The target is an EF-hand domain-containing protein from Cyanobacteriota. Its binding site is a mostly helical surface where small hydrophobic patches lie among acidic and other polar side chains.

Target sequence: MTPEDFLSSSAWIVRMKTYFKLMDVNGDGVLSLSDYETIADRFVKLQGNSSNYEVIRTLFHDLFQYIIAGGGAVDANTMIGEEEFITNAAKAVTVLESSLEVGRQKNEVFFDLIDTDDSGQISREEYRKYLAIYSGEDQPERADKAFNSLDTDGDGSITRAEFIEGHMGYWFTLPSDQTDGPLPYGSLIDA

The binder is a nanobody of 124 residues, starting from: QVQLVETGGGLVQPGGSLRLSCTASGFTFRYFAMNWVRQAPGKGLEWLSGIFPLFGFTSYADSVKGRFTISRDNAKNTLYLQMNSLQPDDTAVYFCARSASLLRIGDIAGFQYWGQGTQVTVSS

Every structure and effect described here comes from computational prediction, not measurement. Residues are numbered sequentially along each chain, without an antibody numbering scheme. All edits are to the binder, and each trial is compared with the reference, meaning the best design so far.

## Trial 1: Leu54Asn + Phe57Arg

With Leu54Asn + Phe57Arg, predicted binding holds steady. In CDR2, Leu54 rests against the target's Gln105, Glu108 and Val109, whereas asparagine only grazes that patch. Arg57 gives up contact with target Ser98 but forms salt bridges to Glu97 and Glu101. Losses and gains may cancel, and the starting design remains the reference.

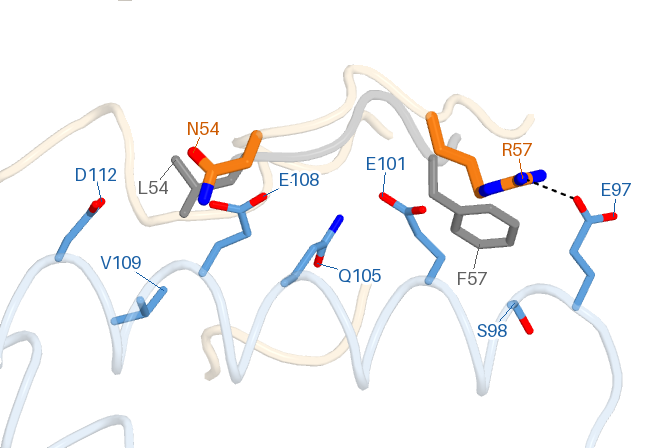
Leu54Asn + Phe57Arg near target Glu97, Glu101 and Gln105, with old side chains gray, new ones orange and target residues blue. Only one of the repeated predictions is pictured each time, with dashes for its possible hydrogen bonds; a bond that most other predictions lack is treated as absent in the text.

## Trial 2: Tyr31His

Predicted binding strength for the Tyr31His variant is lower than for the reference. Tyr31, in CDR1, lies against target Val55 and Val109 and hydrogen bonds to Asp112. Histidine keeps both valine contacts but loses the aspartate, probably because it lacks tyrosine's reach.

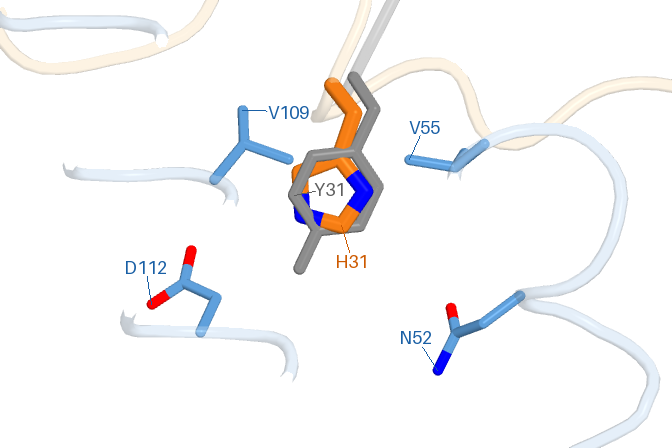
Tyr31His beside target Val55, Val109 and Asp112.

## Trial 3: Leu54Ala

Leu54Ala is predicted to be affinity-neutral. Alanine covers less of the target but still touches Glu108 and keeps the backbone hydrogen bond to Gln105, suggesting that leucine's bulk is dispensable. Binder Tyr31 also loses its hydrogen bond to target Asp112, so that bond alone may not explain the previous result.

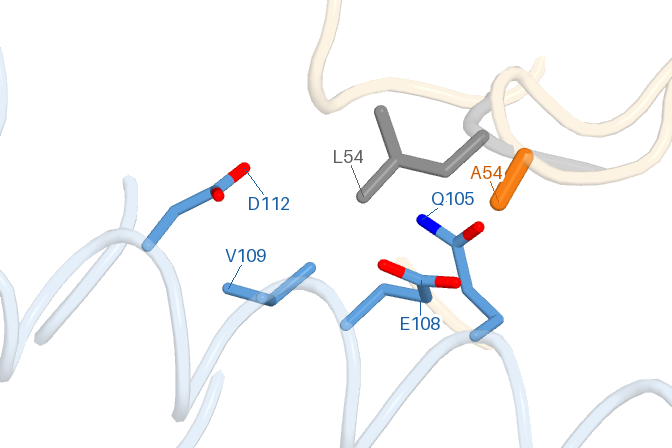
Leu54Ala beside target Gln105, Glu108 and Val109.

## Trial 4: Phe57Tyr + Ser101His

In modelled binding, the Phe57Tyr + Ser101His variant outperforms the reference. In CDR3, Ser101 offers a hydrogen bond to target Asp62, while histidine bonds to and leans against both Asp62 and Tyr66. Tyr57 stays on target Glu101 but leaves Ser98. Either edit could be responsible, and both carry forward into the new reference.

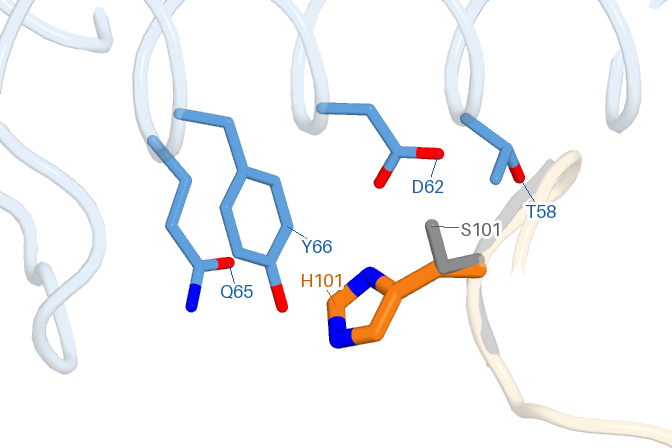
Ser101His beside target Asp62 and Tyr66.

## Trial 5: Phe55Thr

Given Phe55Thr, computed binding rises. The CDR2 phenylalanine sits against target Glu108 and Arg160. Threonine instead settles against Arg104 and Gln105, hydrogen bonding to the glutamine through both backbone and side chain. A small polar residue seems to suit this polar stretch of helix, and the edit joins the reference.

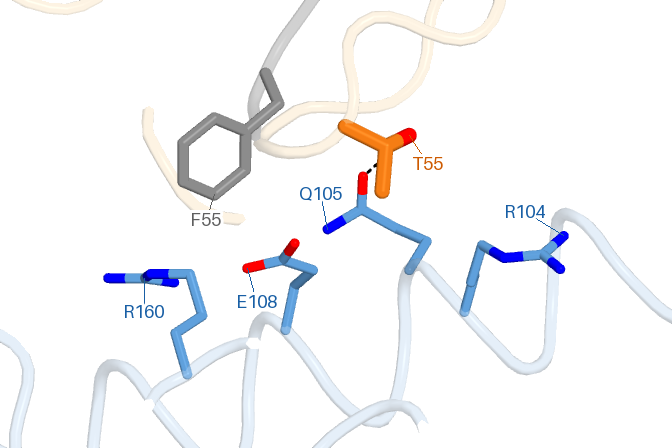
Phe55Thr among target Arg104, Gln105, Glu108 and Arg160.

## Trial 6: Tyr31Leu + His101Phe

Should the binder carry Tyr31Leu + His101Phe, its affinity is expected to fall sharply. Leu31 retains only target Val55, letting go of Val109, Asp112 and Leu113. Phe101 touches target His61 and Asp62, but its ring cannot make histidine's hydrogen bonds. Two loops lose polar contacts at once, so neither edit can take the blame alone.

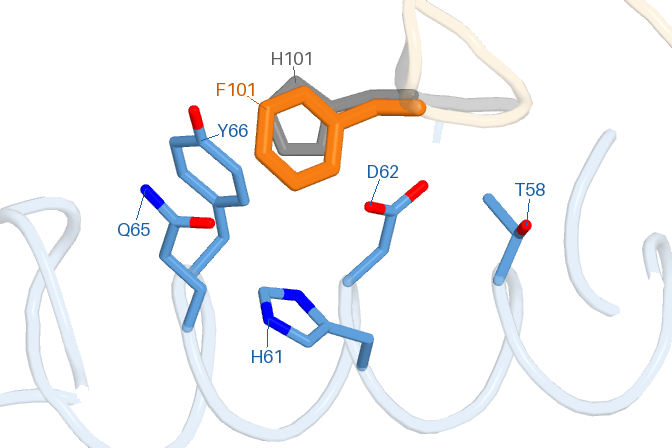
His101Phe near target His61, Asp62 and Tyr66.

## Trial 7: Phe52Ser

With Phe52Ser, predicted binding weakens greatly. The CDR2 ring spans target Glu101, Val102 and Gln105, a surface that serine hardly reaches. The likely cost is the loss of hydrophobic cover over the valine and its neighbours.

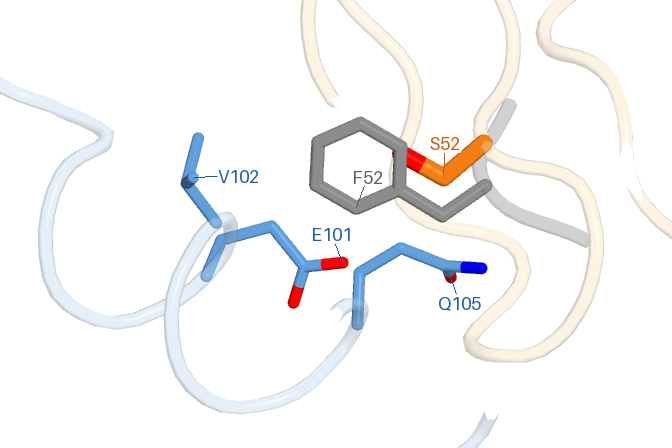
Phe52Ser facing target Glu101, Val102 and Gln105.

## Trial 8: Phe52Met

Computed binding strength for the Phe52Met variant is lower than for the reference. Methionine holds on to target Gln105 but misses Glu101 and Val102. The penalty is smaller than with serine, consistent with a flexible hydrophobic chain partly replacing a broad, flat ring.

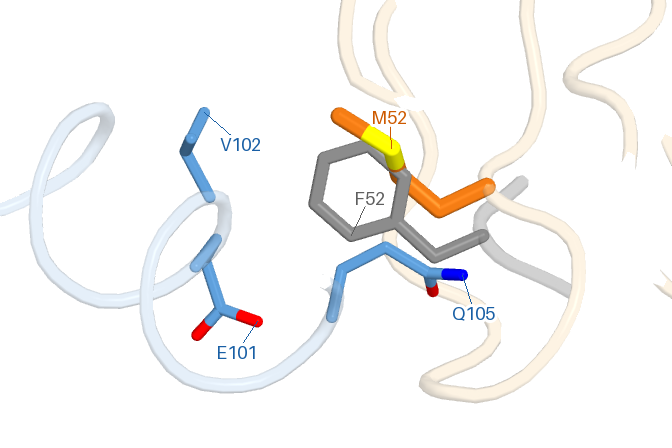
Phe52Met facing target Glu101, Val102 and Gln105.

## Trial 9: Tyr31Asn

Tyr31Asn is predicted to be strongly affinity-reducing. The variant cannot be placed reliably on the target, so its contacts are unknown. A short polar side chain would plausibly struggle to replace tyrosine across target Val55, Val109, Asp112 and Leu113.

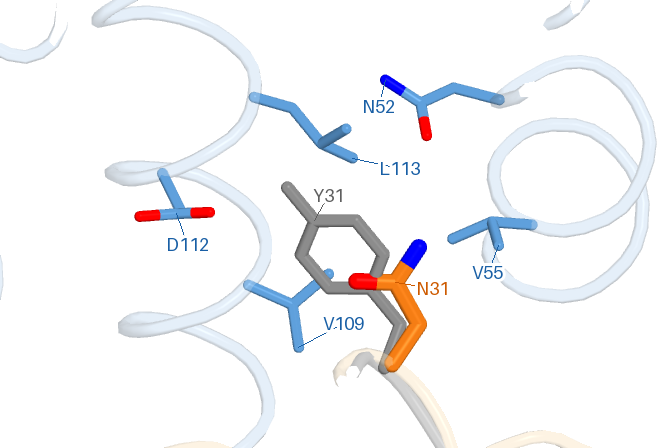
Tyr31Asn, laid onto the reference's pose, near target Val55, Val109, Asp112 and Leu113.

## Trial 10: Pro53Gly

The Pro53Gly variant's predicted binding surpasses that of the reference. Proline rests on target Gln105, which glycine only brushes. Elsewhere, binder Leu103 gains contact with target Asp62, while binder Leu102 loses target Val55. These contacts do not clearly explain the gain, though glycine may let CDR2 settle more comfortably. The edit is carried forward.

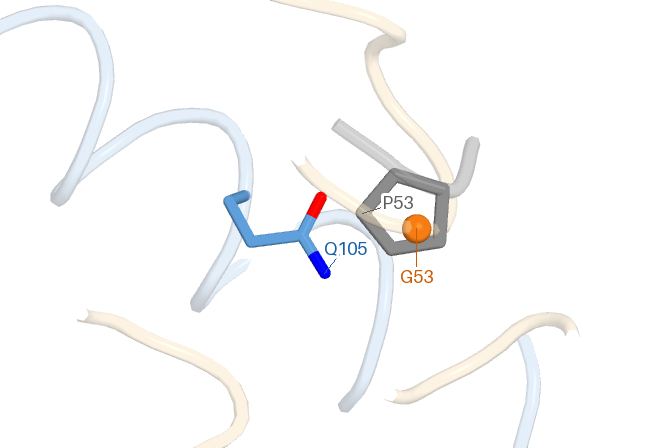
Pro53Gly next to target Gln105.

## Trial 11: His101Ser

Given His101Ser, modelled binding stays level. Restoring serine keeps the hydrogen bond to target Asp62 and gives up this position's contacts with Tyr66. Those contacts seem to add little here, hinting that Tyr57 may have mattered in trial 4, although the surrounding design has since changed. The reference keeps His101.

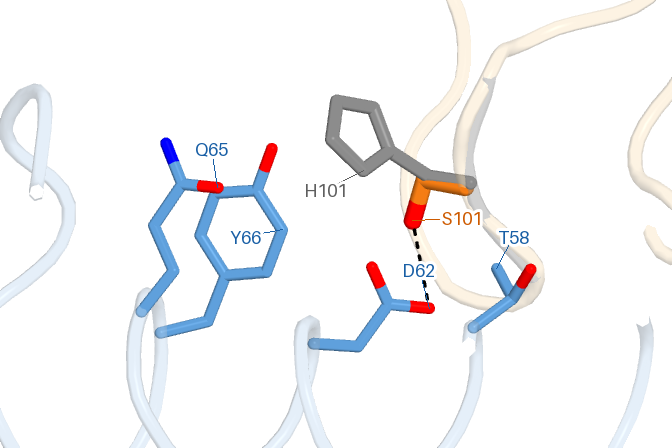
His101Ser beside target Asp62 and Tyr66.

## Trial 12: Tyr57Arg

Should the binder carry Tyr57Arg, its predicted affinity will fall. In the current reference, Tyr57 lies against target Ser98 and Glu101 and hydrogen bonds to the serine. Arginine keeps only the Glu101 contact, without the salt bridges it makes in trial 1. This time, apparently, nothing compensates for the missing ring and hydroxyl.

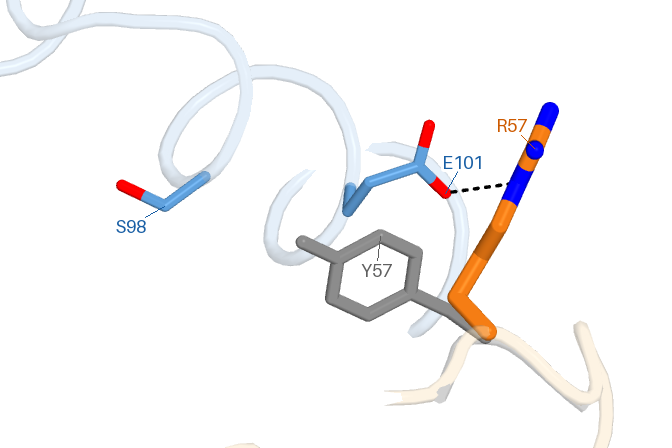
Tyr57Arg beside target Ser98 and Glu101.

## Trial 13: Thr28His

With Thr28His, computed binding is essentially unchanged. Histidine preserves this CDR1 position's hydrogen bond to the backbone of target Ser51, adds another to that residue, and nestles against Ser51 and Val55. The extra contacts bring no evident benefit, so Thr28 stays.

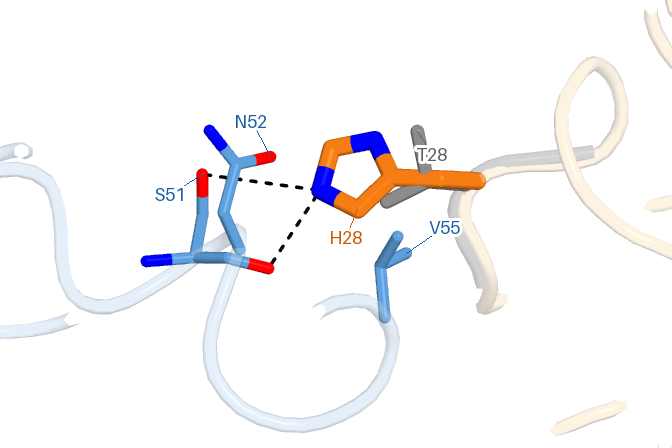
Thr28His near target Ser51, Asn52 and Val55.

## Trial 14: Gly53Leu

Modelled binding strength for the Gly53Leu variant falls below that of the reference. Leucine merely skims target Gln105 and Val109, and its neighbours lose ground. Binder Thr55 loses contact with target Arg104 and its backbone bond to Gln105, while binder Tyr57 loses its bond to target Ser98. Bulk here appears to disturb the rest of CDR2.

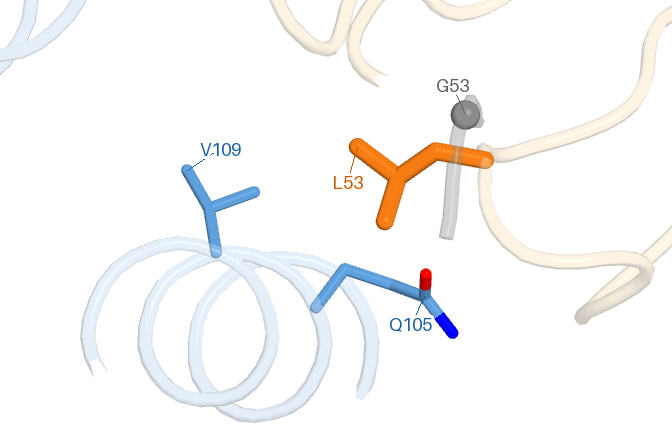
Gly53Leu near target Gln105 and Val109.

## Trial 15: Tyr31Trp

The prediction for Tyr31Trp is reduced affinity. Tryptophan covers target Val55, Val109 and Asp112 and extends to Leu113, but makes no hydrogen bond to Asp112. Binder Thr28 also loses its bond to target Ser51. Taken with the other replacements, this suggests that tyrosine's size, shape and hydroxyl work together.

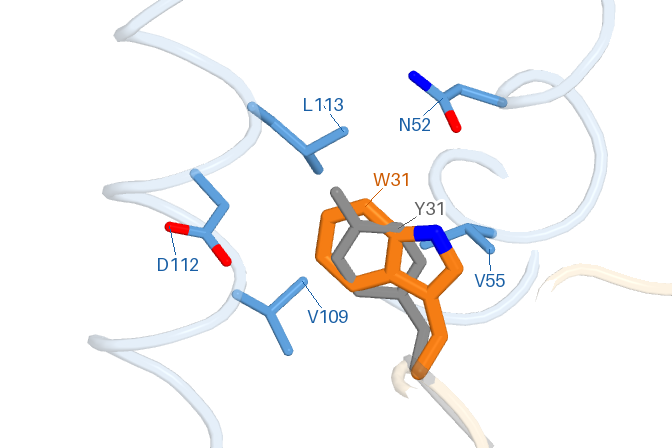
Tyr31Trp among target Val55, Val109, Asp112 and Leu113.

## Trial 16: Thr28Leu

The Thr28Leu variant's computed binding matches that of the reference. Leucine trades the hydrogen bond to target Ser51 for contact with Asn52 and Val55. Either the trade is even or this position contributes little, and the edit is not kept.

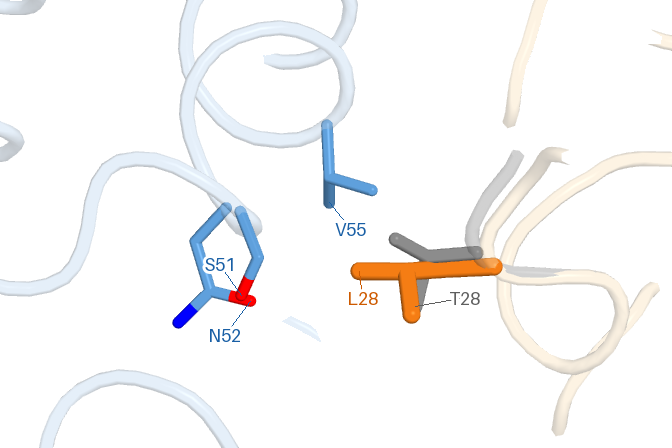
Thr28Leu near target Ser51, Asn52 and Val55.

## Trial 17: Phe27Tyr + Thr28Lys

Given Phe27Tyr + Thr28Lys, predicted binding stays level. Either ring at binder position 27 scarcely meets target Glu54. Lys28 lies along target Ser51 and Val55 and hydrogen bonds to Asn52 in place of Ser51. This end of CDR1 again looks tolerant, and the reference stands.

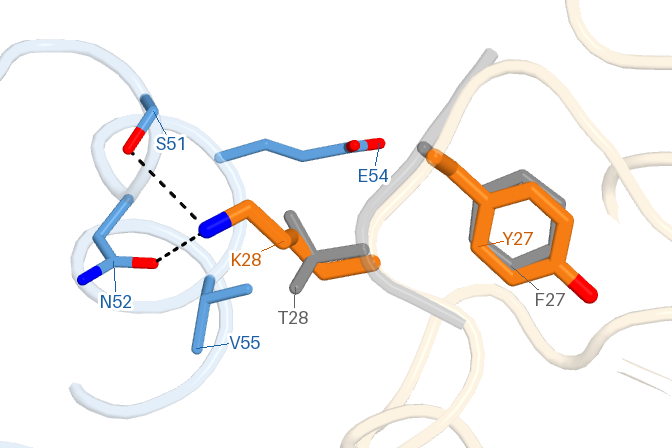
Phe27Tyr + Thr28Lys near target Ser51, Asn52, Glu54 and Val55.

## Trial 18: Phe32Ile + Phe52Leu

Should the binder carry Phe32Ile + Phe52Leu, its affinity is expected to drop steeply. Phe32, in CDR1, rests on target Glu54 and Val55, whereas isoleucine finds no lasting contact. Leu52 keeps target Val102 and Gln105 but loses Glu101. Both aromatic rings may supply reach that the branched side chains lack, though their effects cannot be separated here.

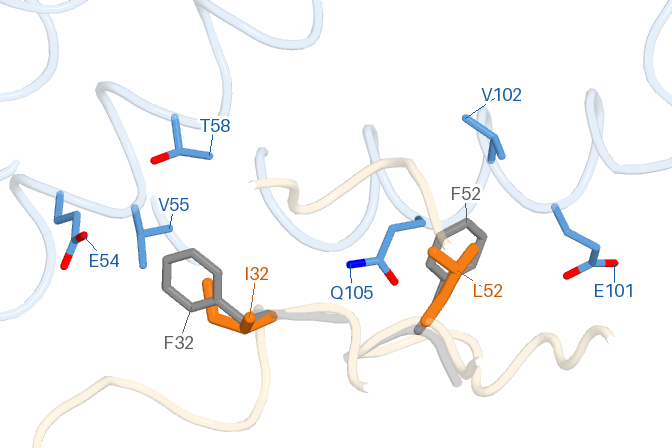
Phe32Ile + Phe52Leu with target Glu54, Val55, Glu101, Val102 and Gln105.

## What this target wants

The best design overall is the reference set in trial 10, which carries Pro53Gly + Phe55Thr + Phe57Tyr + Ser101His and is predicted to bind far better than the start.

Final sequence: QVQLVETGGGLVQPGGSLRLSCTASGFTFRYFAMNWVRQAPGKGLEWLSGIFGLTGYTSYADSVKGRFTISRDNAKNTLYLQMNSLQPDDTAVYFCARSAHLLRIGDIAGFQYWGQGTQVTVSS

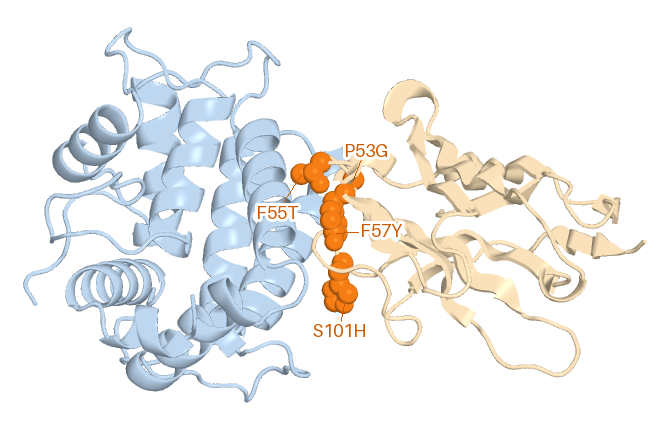
The final complex, with the target pale blue, the binder pale orange and side chains that differ from the start as orange spheres.

The predictions favor two aromatic anchors on the binder: tyrosine at 31, bridging target Val55, Val109 and Asp112, and phenylalanine at 52, covering target Glu101, Val102 and Gln105. Binder Phe32 may be another, though it is never changed alone. In CDR2 they favor glycine at 53, a small polar threonine at 55 against target Gln105, and tyrosine at 57 beside target Ser98.

Around these, binder Arg30 and Arg98 form salt bridges with target Asp112 and Glu54 respectively, and the backbones of binder Leu102 and Leu103 hydrogen bond to target Asp62, although no trial edits these residues. There is more freedom at binder position 28, at 54, where alanine is tolerated, and at 101, where serine or histidine can bond to Asp62.

The predictions argue against replacing either anchor, even with a larger ring at 31, against a bulky residue at 53, and against swapping Tyr57 for arginine simply because the target is acidic nearby.